The target was a CspA-family cold shock protein from Pseudonocardiaceae.

Target sequence: MDHMATANERVHRGKVLQWNEEDGWGIIESPTIDSPIWTHFSTIDPADPNTSPGGYRRLRVNEAVDVTVERAEQDGYHWRATWVKGAQETAS

Starting nanobody, numbered sequentially along the chain: QVQLQESGGGLVQAGGSLRLSCAVSGITVSDVINYWYRQAPGKQRELVAIIAKSGGTIYADSAKGRFTISRDNTKNTVYLQMDNLKPEDTAVYYCNAVDEEWRYWGQGTQVTVSS

Folding the sequences together gives this model.
């Protein structure tokens, strides 16, 4: 179910715990989300500077990210990413 | 209060042009990443175009060469110029923006391209 047109989404700060490049999915954790977030490569923002030049989208383990989520049951996870992008300003 | 309001949709013959506008209030368009998405009946929402804070642009393959995203900072407005429209461009078009705290959506504007 898409909530895109009428509901703004809170952005959460997270960190990539796992990324399976072969299958194009991974897991993000966030201190503001109560369990791990299942993340498919199709939700990675194309403007993310860590994507390949040809638009091949991936995340890297330990990368800091900004992410929006929805409650969903996916492969035993209870949160699914709806959008994710590398958070380039985390080190100050 | 942040608000995104799309306009400029309508019915157009194939080969025609439309310009969509996204009037933004409550935030400055150059401080956010701005997007156009579209959703046709029975299909998943898809990205059309992005304009970054710096002004750099990225287009989906379906839009390259036909659509141009732009921004007017004095009017705080984002545009999508759509040329050489095809029936498969028929969809609801959504303006979207992202800052560090929120991802904002407009209500959408219908574009219908007749053959």
């Amino acid at each position: 179910m898409d909530h895109m047109a009428t509901a703004n989404e809170r952005v959460h700060r997270g960190k990539v715990l796992q990324w399976n490049e072969e299958d194009g999915w991974g897991i993000i954790e966030s201190p503001t989300i109560d369990s791990p977030i299942w993340t498919h490569f199709s939700t990675i923002d194309p403007a993310d500077p860590n994507t390949s030049p040809g638009g091949y989208r991936r995340l890297r383990v330990n990368e800091a990210v900004d992410v929006t989520v929805e409650r969903a049951e996916q492969d035993g996870y209870h949160w699914r990413a709806t959008w994710v992008k590398g958070a380039q300003e985390t080190a100050s | 209060q942040v608000q995104l309001q799309e306009s400029g949709g309508g019915l157009v013959q194939a080969g025609g042009s439309l310009r969509l506008s996204c009037a933004v209030s409550g935030i400055t368009v150059s401080d956010v990443i701005n997007y156009w998405y579209r959703q046709a009946p029975g299909k998943q929402r898809e990205l059309v175009a992005i304009i970054a804070k710096s002004g750099g642009t990225i287009y989906a393959d379906s839009a390259k060469g036909r659509f141009t995203i732009s921004r007017d900072n004095t009017k705080n407005t984002v545009y999508l110029q759509m040329d050489n429209l095809k029936p498969e461009d028929t969809a609801v078009y959504y303006c979207n923006a992202v800052d560090e705290e929120w991802r904002y959506w407009g209500q959408g504007t219908q574009v219908t391209v007749s053959s």

All structures and binding outcomes described here were computed, not measured.

The first variant changed W to Y at position 102 in the binder's CDR3, where the tryptophan lay against target loop residues N8, E9 and R10. It underperformed the starting design in silico by a wide margin. No reliable binding pose emerged, suggesting that the smaller ring could not replace the broad indole surface.

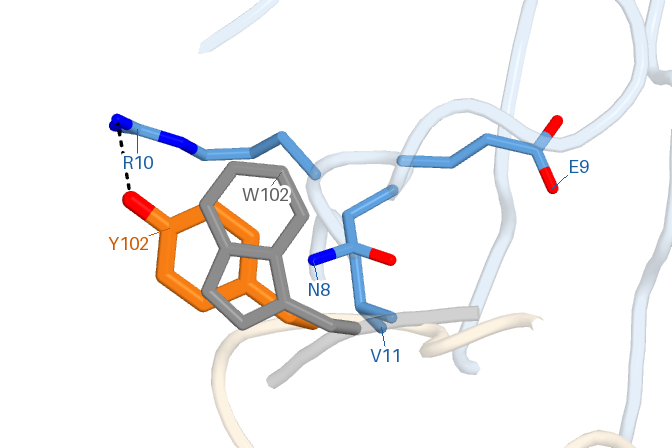
W to Y at position 102, with the old side chain gray, the new one orange and target residues N8 to V11 blue. Here and below, any dashes link polar atoms that lie close in one sampled model; the description keeps to bonds found in a majority of the models.

The mutation R to I at position 103 removed a CDR3 arginine that contacted target W83, hydrogen-bonded to target T68, and held target E9 through both a salt bridge and a backbone hydrogen bond. This variant fell far below the starting design and could not be placed with confidence. Isoleucine cannot make arginine's polar side-chain contacts, and its short, branched shape may also have fitted poorly.

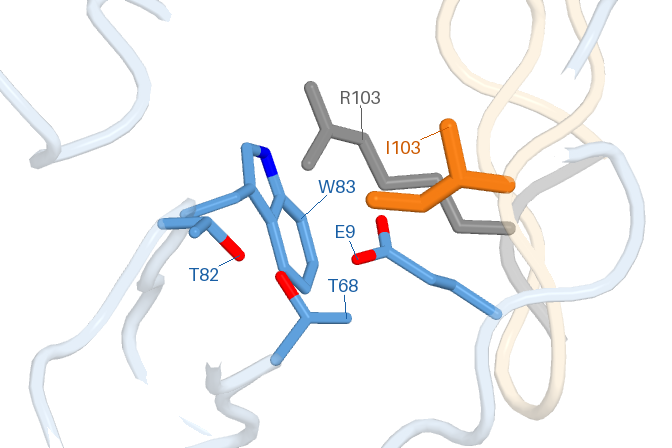
R to I at position 103, with target E9, T68, T82 and W83.

Next, I to Y at position 33, a CDR1 site touching target K85, was combined with W to K at position 102 and R to I at position 103, both facing the target's E9 loop. The variant greatly underperformed the starting design, which remained the incumbent. Its pose was uncertain, and although I103 had been damaging alone, the other mutations' effects could not be separated.

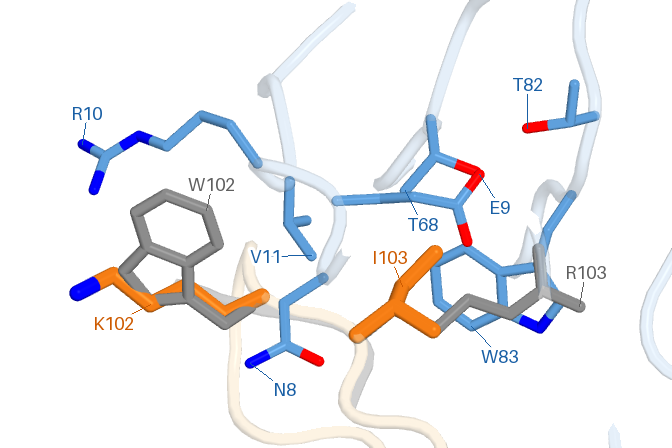
R to I at position 103 and W to K at position 102, overlaid on the earlier pose near target N8 to V11, T68 and W83.

Another variant combined I to W at position 58 in CDR2 with V to L at position 98 and E to K at position 100 in CDR3. I58 had touched target A47, V98 had rested on target W83, and E100 had only grazed target V11. The combination outperformed the starting design and became the incumbent. W58 covered target P46 as well as A47, L98 stayed on W83, and K100 remained peripheral. Elsewhere, binder I33 lost its contact with target K85, and binder R103 lost its packing and salt bridge with target E9. Added nonpolar surface may have outweighed those losses, but no single mutation could be credited.

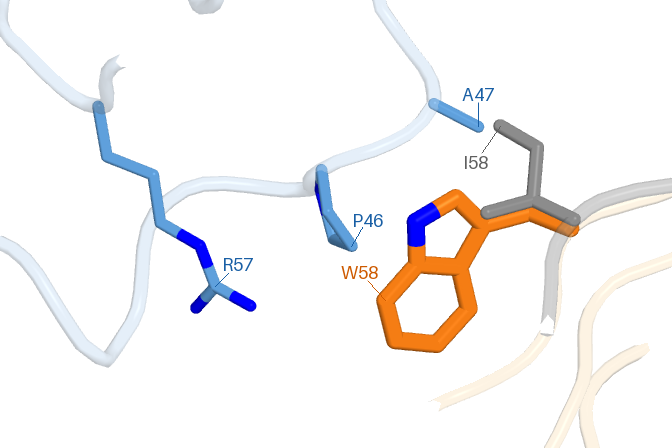
I to W at position 58, with target P46, A47 and R57.

On that background, A to E at position 52 replaced a CDR2 residue with no lasting target contact. The variant outperformed the incumbent in silico and was carried forward. E52 sat close to target D45, where like charges would be expected to repel, so the contacts did not explain the gain.

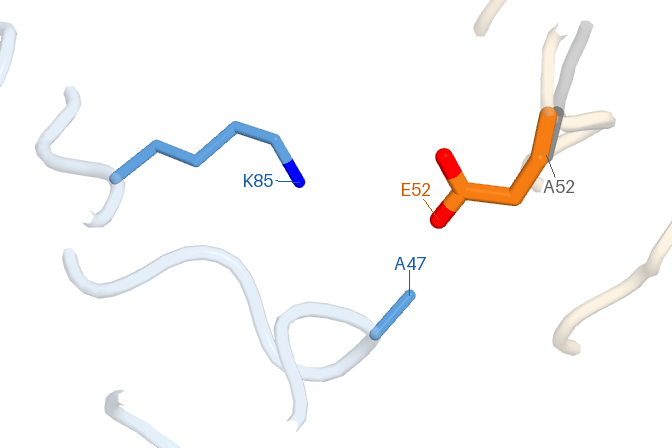
A to E at position 52, with target A47 and K85.

Changing Y to F at position 104 removed the hydroxyl from a CDR3 ring that leaned on target N8. The result was about level with the incumbent, and Y104 was kept. Phenylalanine made the same contact, implying that the hydroxyl contributed little.

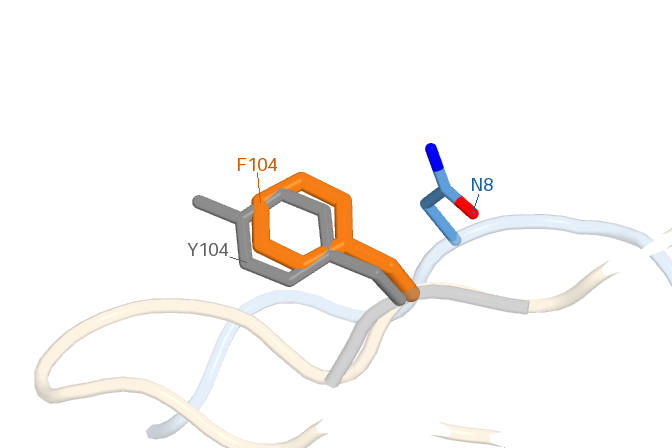
Y to F at position 104, with target N8.

The next variant carried E to L at position 52, W to L at position 58 and L to W at position 98. The old residues had faced target D45, the P46 and A47 pair, and W83, respectively. It underperformed heavily. L52 only brushed target A47, L58 kept A47 but lost P46, and W98 reached target D66, W83 and K85. Wider contact at position 98 thus did not secure a gain, though any of the mutations could have caused the drop.

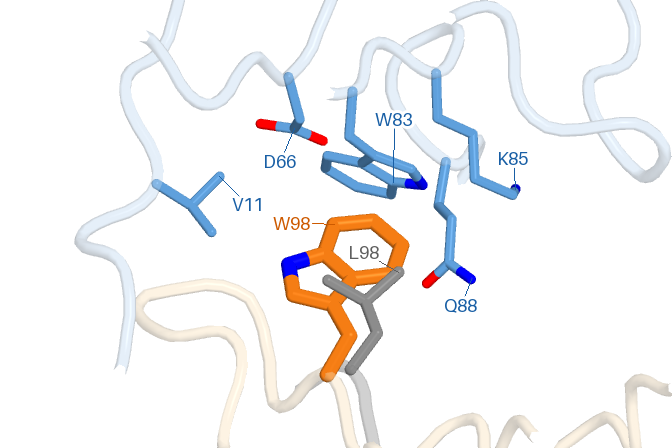
L to W at position 98, with target V11, D66, W83, K85 and Q88.

Y to L at position 35 was then tested with R to S at position 103 and Y to L at position 104. In CDR1, Y35 had hydrogen-bonded to target D45, while R103 had engaged target E9, T68 and W83, and Y104 had touched target N8. The incumbent far outperformed this variant, for which no dependable pose was found. Losing a hydrogen-bonding hydroxyl and CDR3 packing together probably removed too much support.

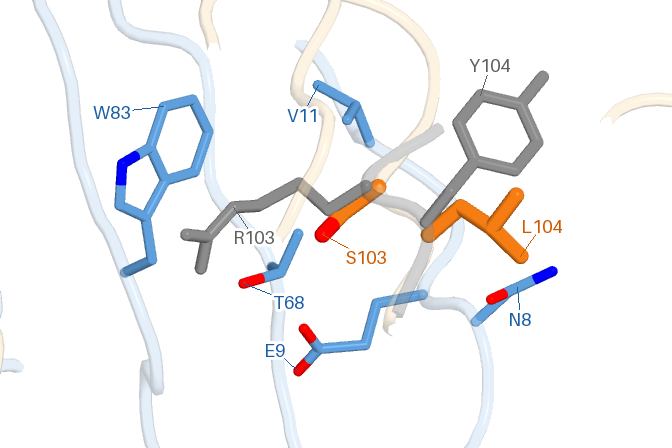
R to S at position 103 and Y to L at position 104, overlaid on the earlier pose near target N8, E9, T68 and W83.

Within CDR2, I to R at position 50 accompanied E to W at position 52 and W to Y at position 58. I50 had touched target P46, E52 had neighbored target D45, and W58 had covered target P46 and A47. The variant underperformed in silico. Yet R50 formed a salt bridge with target D45, W52 and binder K53 reached target E89, and Y58 kept the tryptophan's partners. These contacts offered no clear reason for the decline.

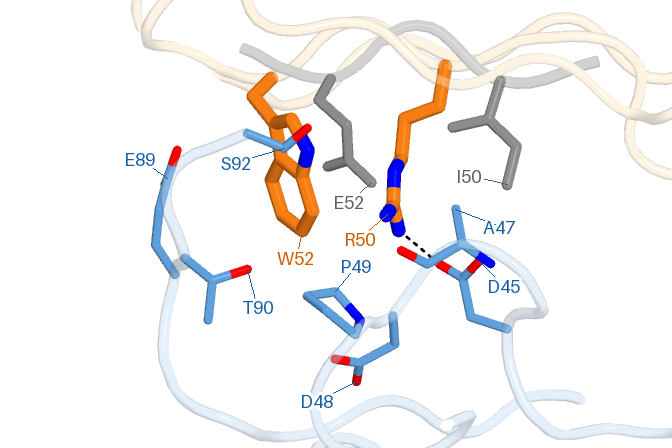
I to R at position 50 and E to W at position 52, with target residues including D45, A47 and E89.

With L to G at position 98, the side chain resting on target W83 was removed. This variant underperformed by a large margin. Glycine made no persistent target contact, so it probably left a gap over the target's strands, and it may also have loosened CDR3.

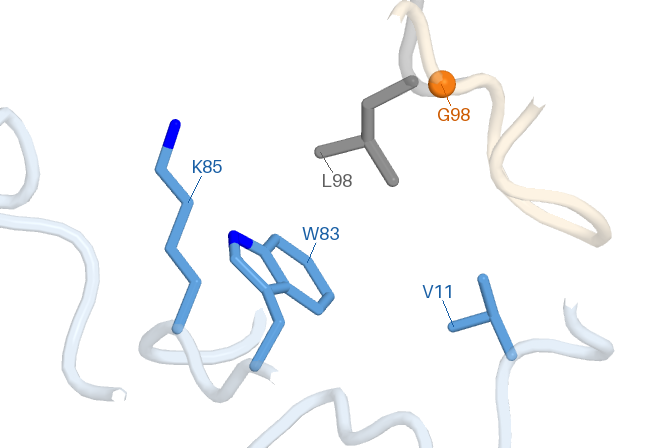
L to G at position 98, with target V11, W83 and K85.

The mutation W to R at position 102 put a positive charge where the indole had met target N8, E9 and R10. It fell far short of the incumbent and yielded no trustworthy pose. Any attraction to E9 apparently could not replace the ring's packing, and R10 may have repelled the new charge.

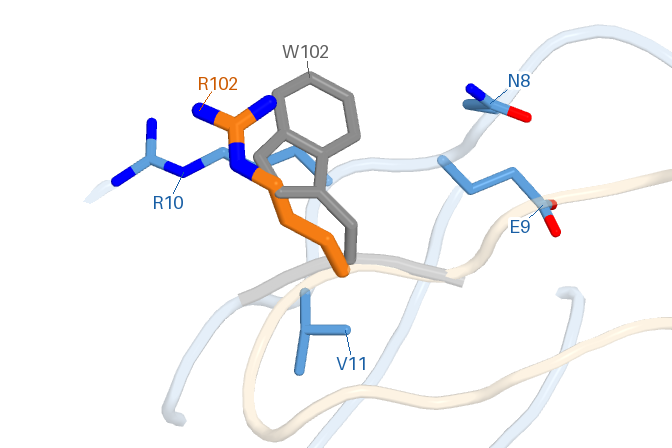
W to R at position 102, overlaid on the earlier pose near target N8 to V11.

Changing W to Q at position 58 exchanged the ring over target P46 and A47 for a polar amide. The variant underperformed the incumbent. Q58 retained only A47, suggesting that contact with the proline mattered, as prolines often stack well against aromatic faces.

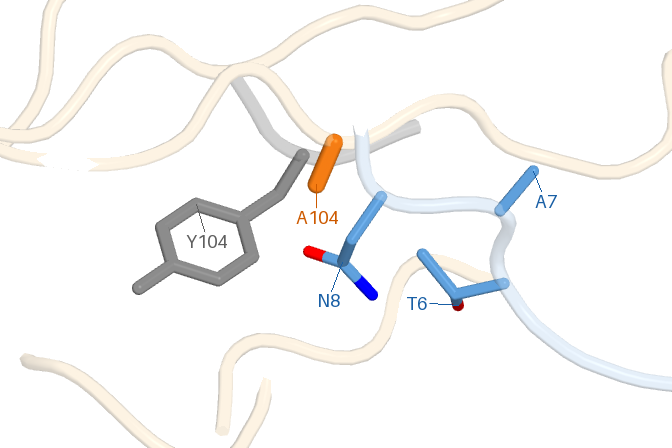
Y to A at position 104, with target T6, A7 and N8.

The figure aside, a separate variant tested just before that glutamine changed Y to A at position 104, removing the ring beside target N8. It also underperformed in silico. A104 only skimmed target A7 and N8, and binder W105 lost its contact with target A5. Since phenylalanine had been tolerated, the ring seemed to be the useful part.

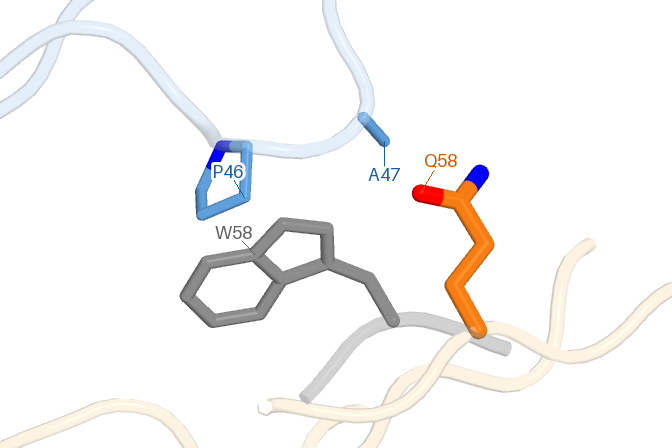
W to Q at position 58, with target P46 and A47.

Next came W to K at position 102, this time alone, replacing the ring along target N8, E9 and R10. It underperformed severely, and its placement was unresolved. As with arginine, a flexible, charged chain seemed a poor substitute for a broad, flat surface.

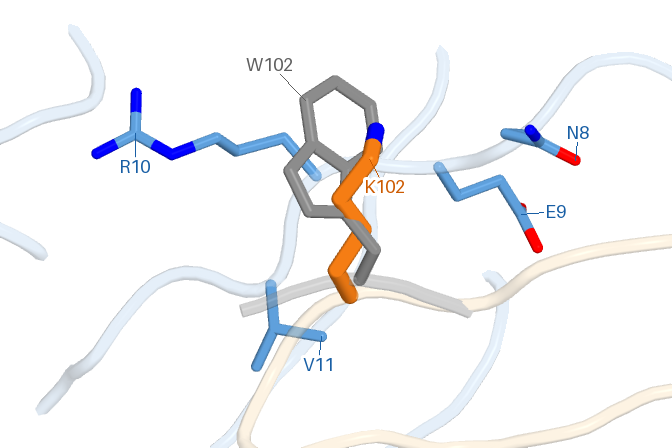
W to K at position 102, overlaid on the earlier pose near target N8 to V11.

The mutation W to E at position 58 introduced an acid where tryptophan had covered target P46 and A47. The incumbent outperformed it. E58 scarcely reached A47, and binder I50 shifted from P46 to A47, again pointing to a cost for uncovering the proline.

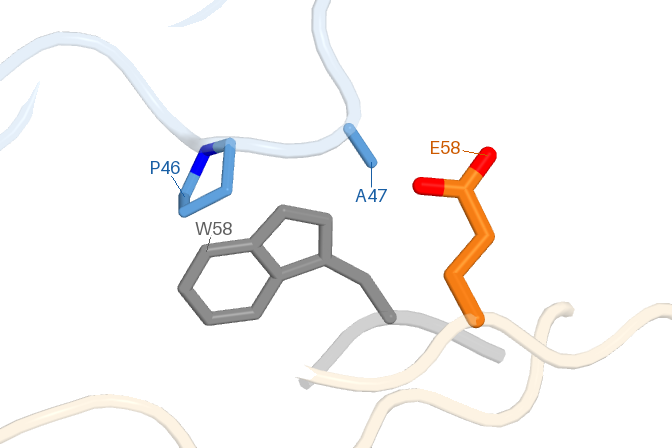
W to E at position 58, with target P46 and A47.

In CDR1, I to A at position 33 shortened a side chain that, in the incumbent, once more lay against target K85. The variant greatly underperformed in silico. A33 held no stable contact, and binder framework residues R45 and W105 lost target A5. Isoleucine probably helped seat the binder by meeting the lysine's hydrocarbon stem.

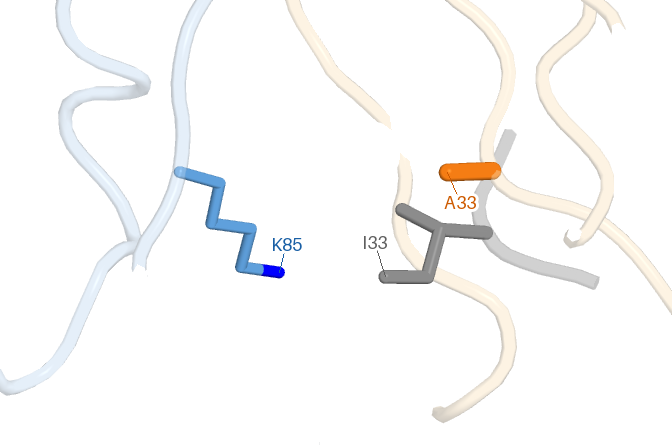
I to A at position 33, with target K85.

Changing L to Y at position 98 placed an aromatic ring where leucine had contacted target W83. This variant outperformed the incumbent and replaced it. Y98 nestled among target V11, W83, K85 and Q88 and hydrogen-bonded to target D66. The ring likely filled the space more fully, while its hydroxyl supplied a bond that the earlier tryptophan had not made.

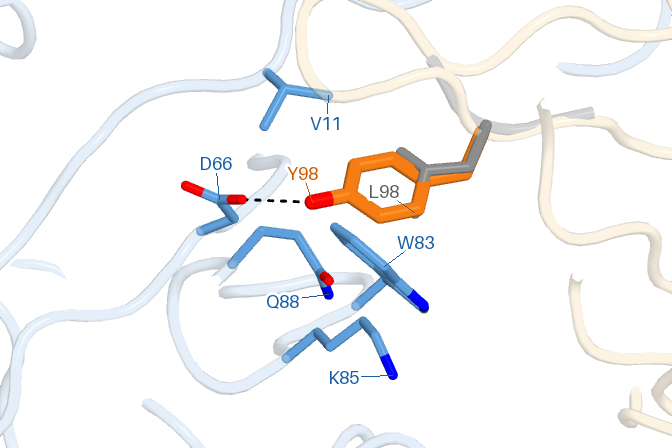
L to Y at position 98, with target V11, D66, W83, K85 and Q88.

From there, Y to K at position 98 swapped that ring and its bond to target D66 for a flexible amine. The variant underperformed sharply, with no convincing pose. Although lysine could in principle pair with D66, charge alone apparently did not make up for the lost packing.

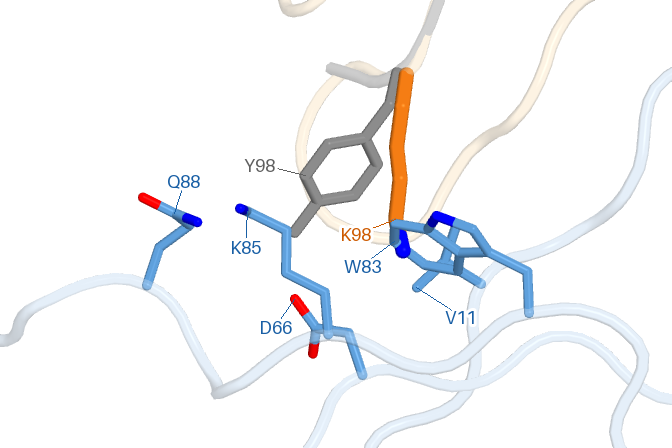
Y to K at position 98, overlaid on the earlier pose near target V11, D66, W83, K85 and Q88.

The mutation W to Y at position 102 was retested with Y98 present, again replacing the indole against target N8, E9 and R10. It underperformed the incumbent, though by less than before. Y102 kept N8 and R10 but lost E9. The mutations accumulated elsewhere may have preserved the pose, while the smaller ring still covered less of the loop.

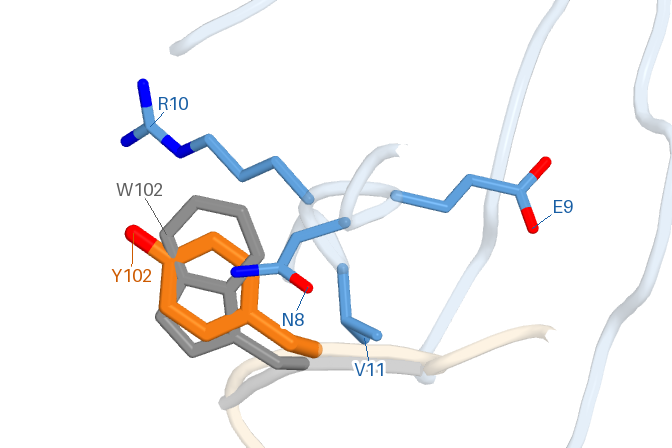
W to Y at position 102, with target N8 to V11.

The best design overall carried A to E at position 52, I to W at position 58, V to Y at position 98 and E to K at position 100. It far outperformed the starting nanobody in silico, and its interface was predicted with moderate confidence.

Final sequence: QVQLQESGGGLVQAGGSLRLSCAVSGITVSDVINYWYRQAPGKQRELVAIIEKSGGTWYADSAKGRFTISRDNTKNTVYLQMDNLKPEDTAVYYCNAYDKEWRYWGQGTQVTVSS

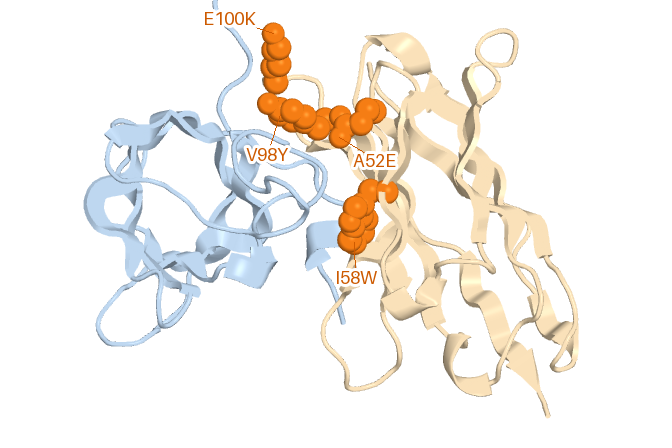
The final complex, with the target pale blue, the binder pale orange and the side chains that differ from the start as orange spheres.

Against this target, the predictions favored a CDR3 running along the target's N8 to V11 loop, held by backbone hydrogen bonds from binder E101 and R103 and the adjoining framework residue W105. That stretch did best with tryptophan at binder position 102, arginine at 103, and tyrosine or phenylalanine at 104. The target's strand surface around D66, W83 and K85 favored tyrosine at binder position 98 and the nonpolar bulk of isoleucine at 33. Its D45 to A47 loop was best met by a hydrogen bond from binder Y35 and nonpolar cover from binder L47, I50 and W58, with glutamate at 52 helping for unclear reasons. The predictions disfavored trimming binder positions 33, 98 or 104 to tiny residues, putting glutamine or glutamate at 58, and replacing the rings at 98 or 102 with positively charged chains.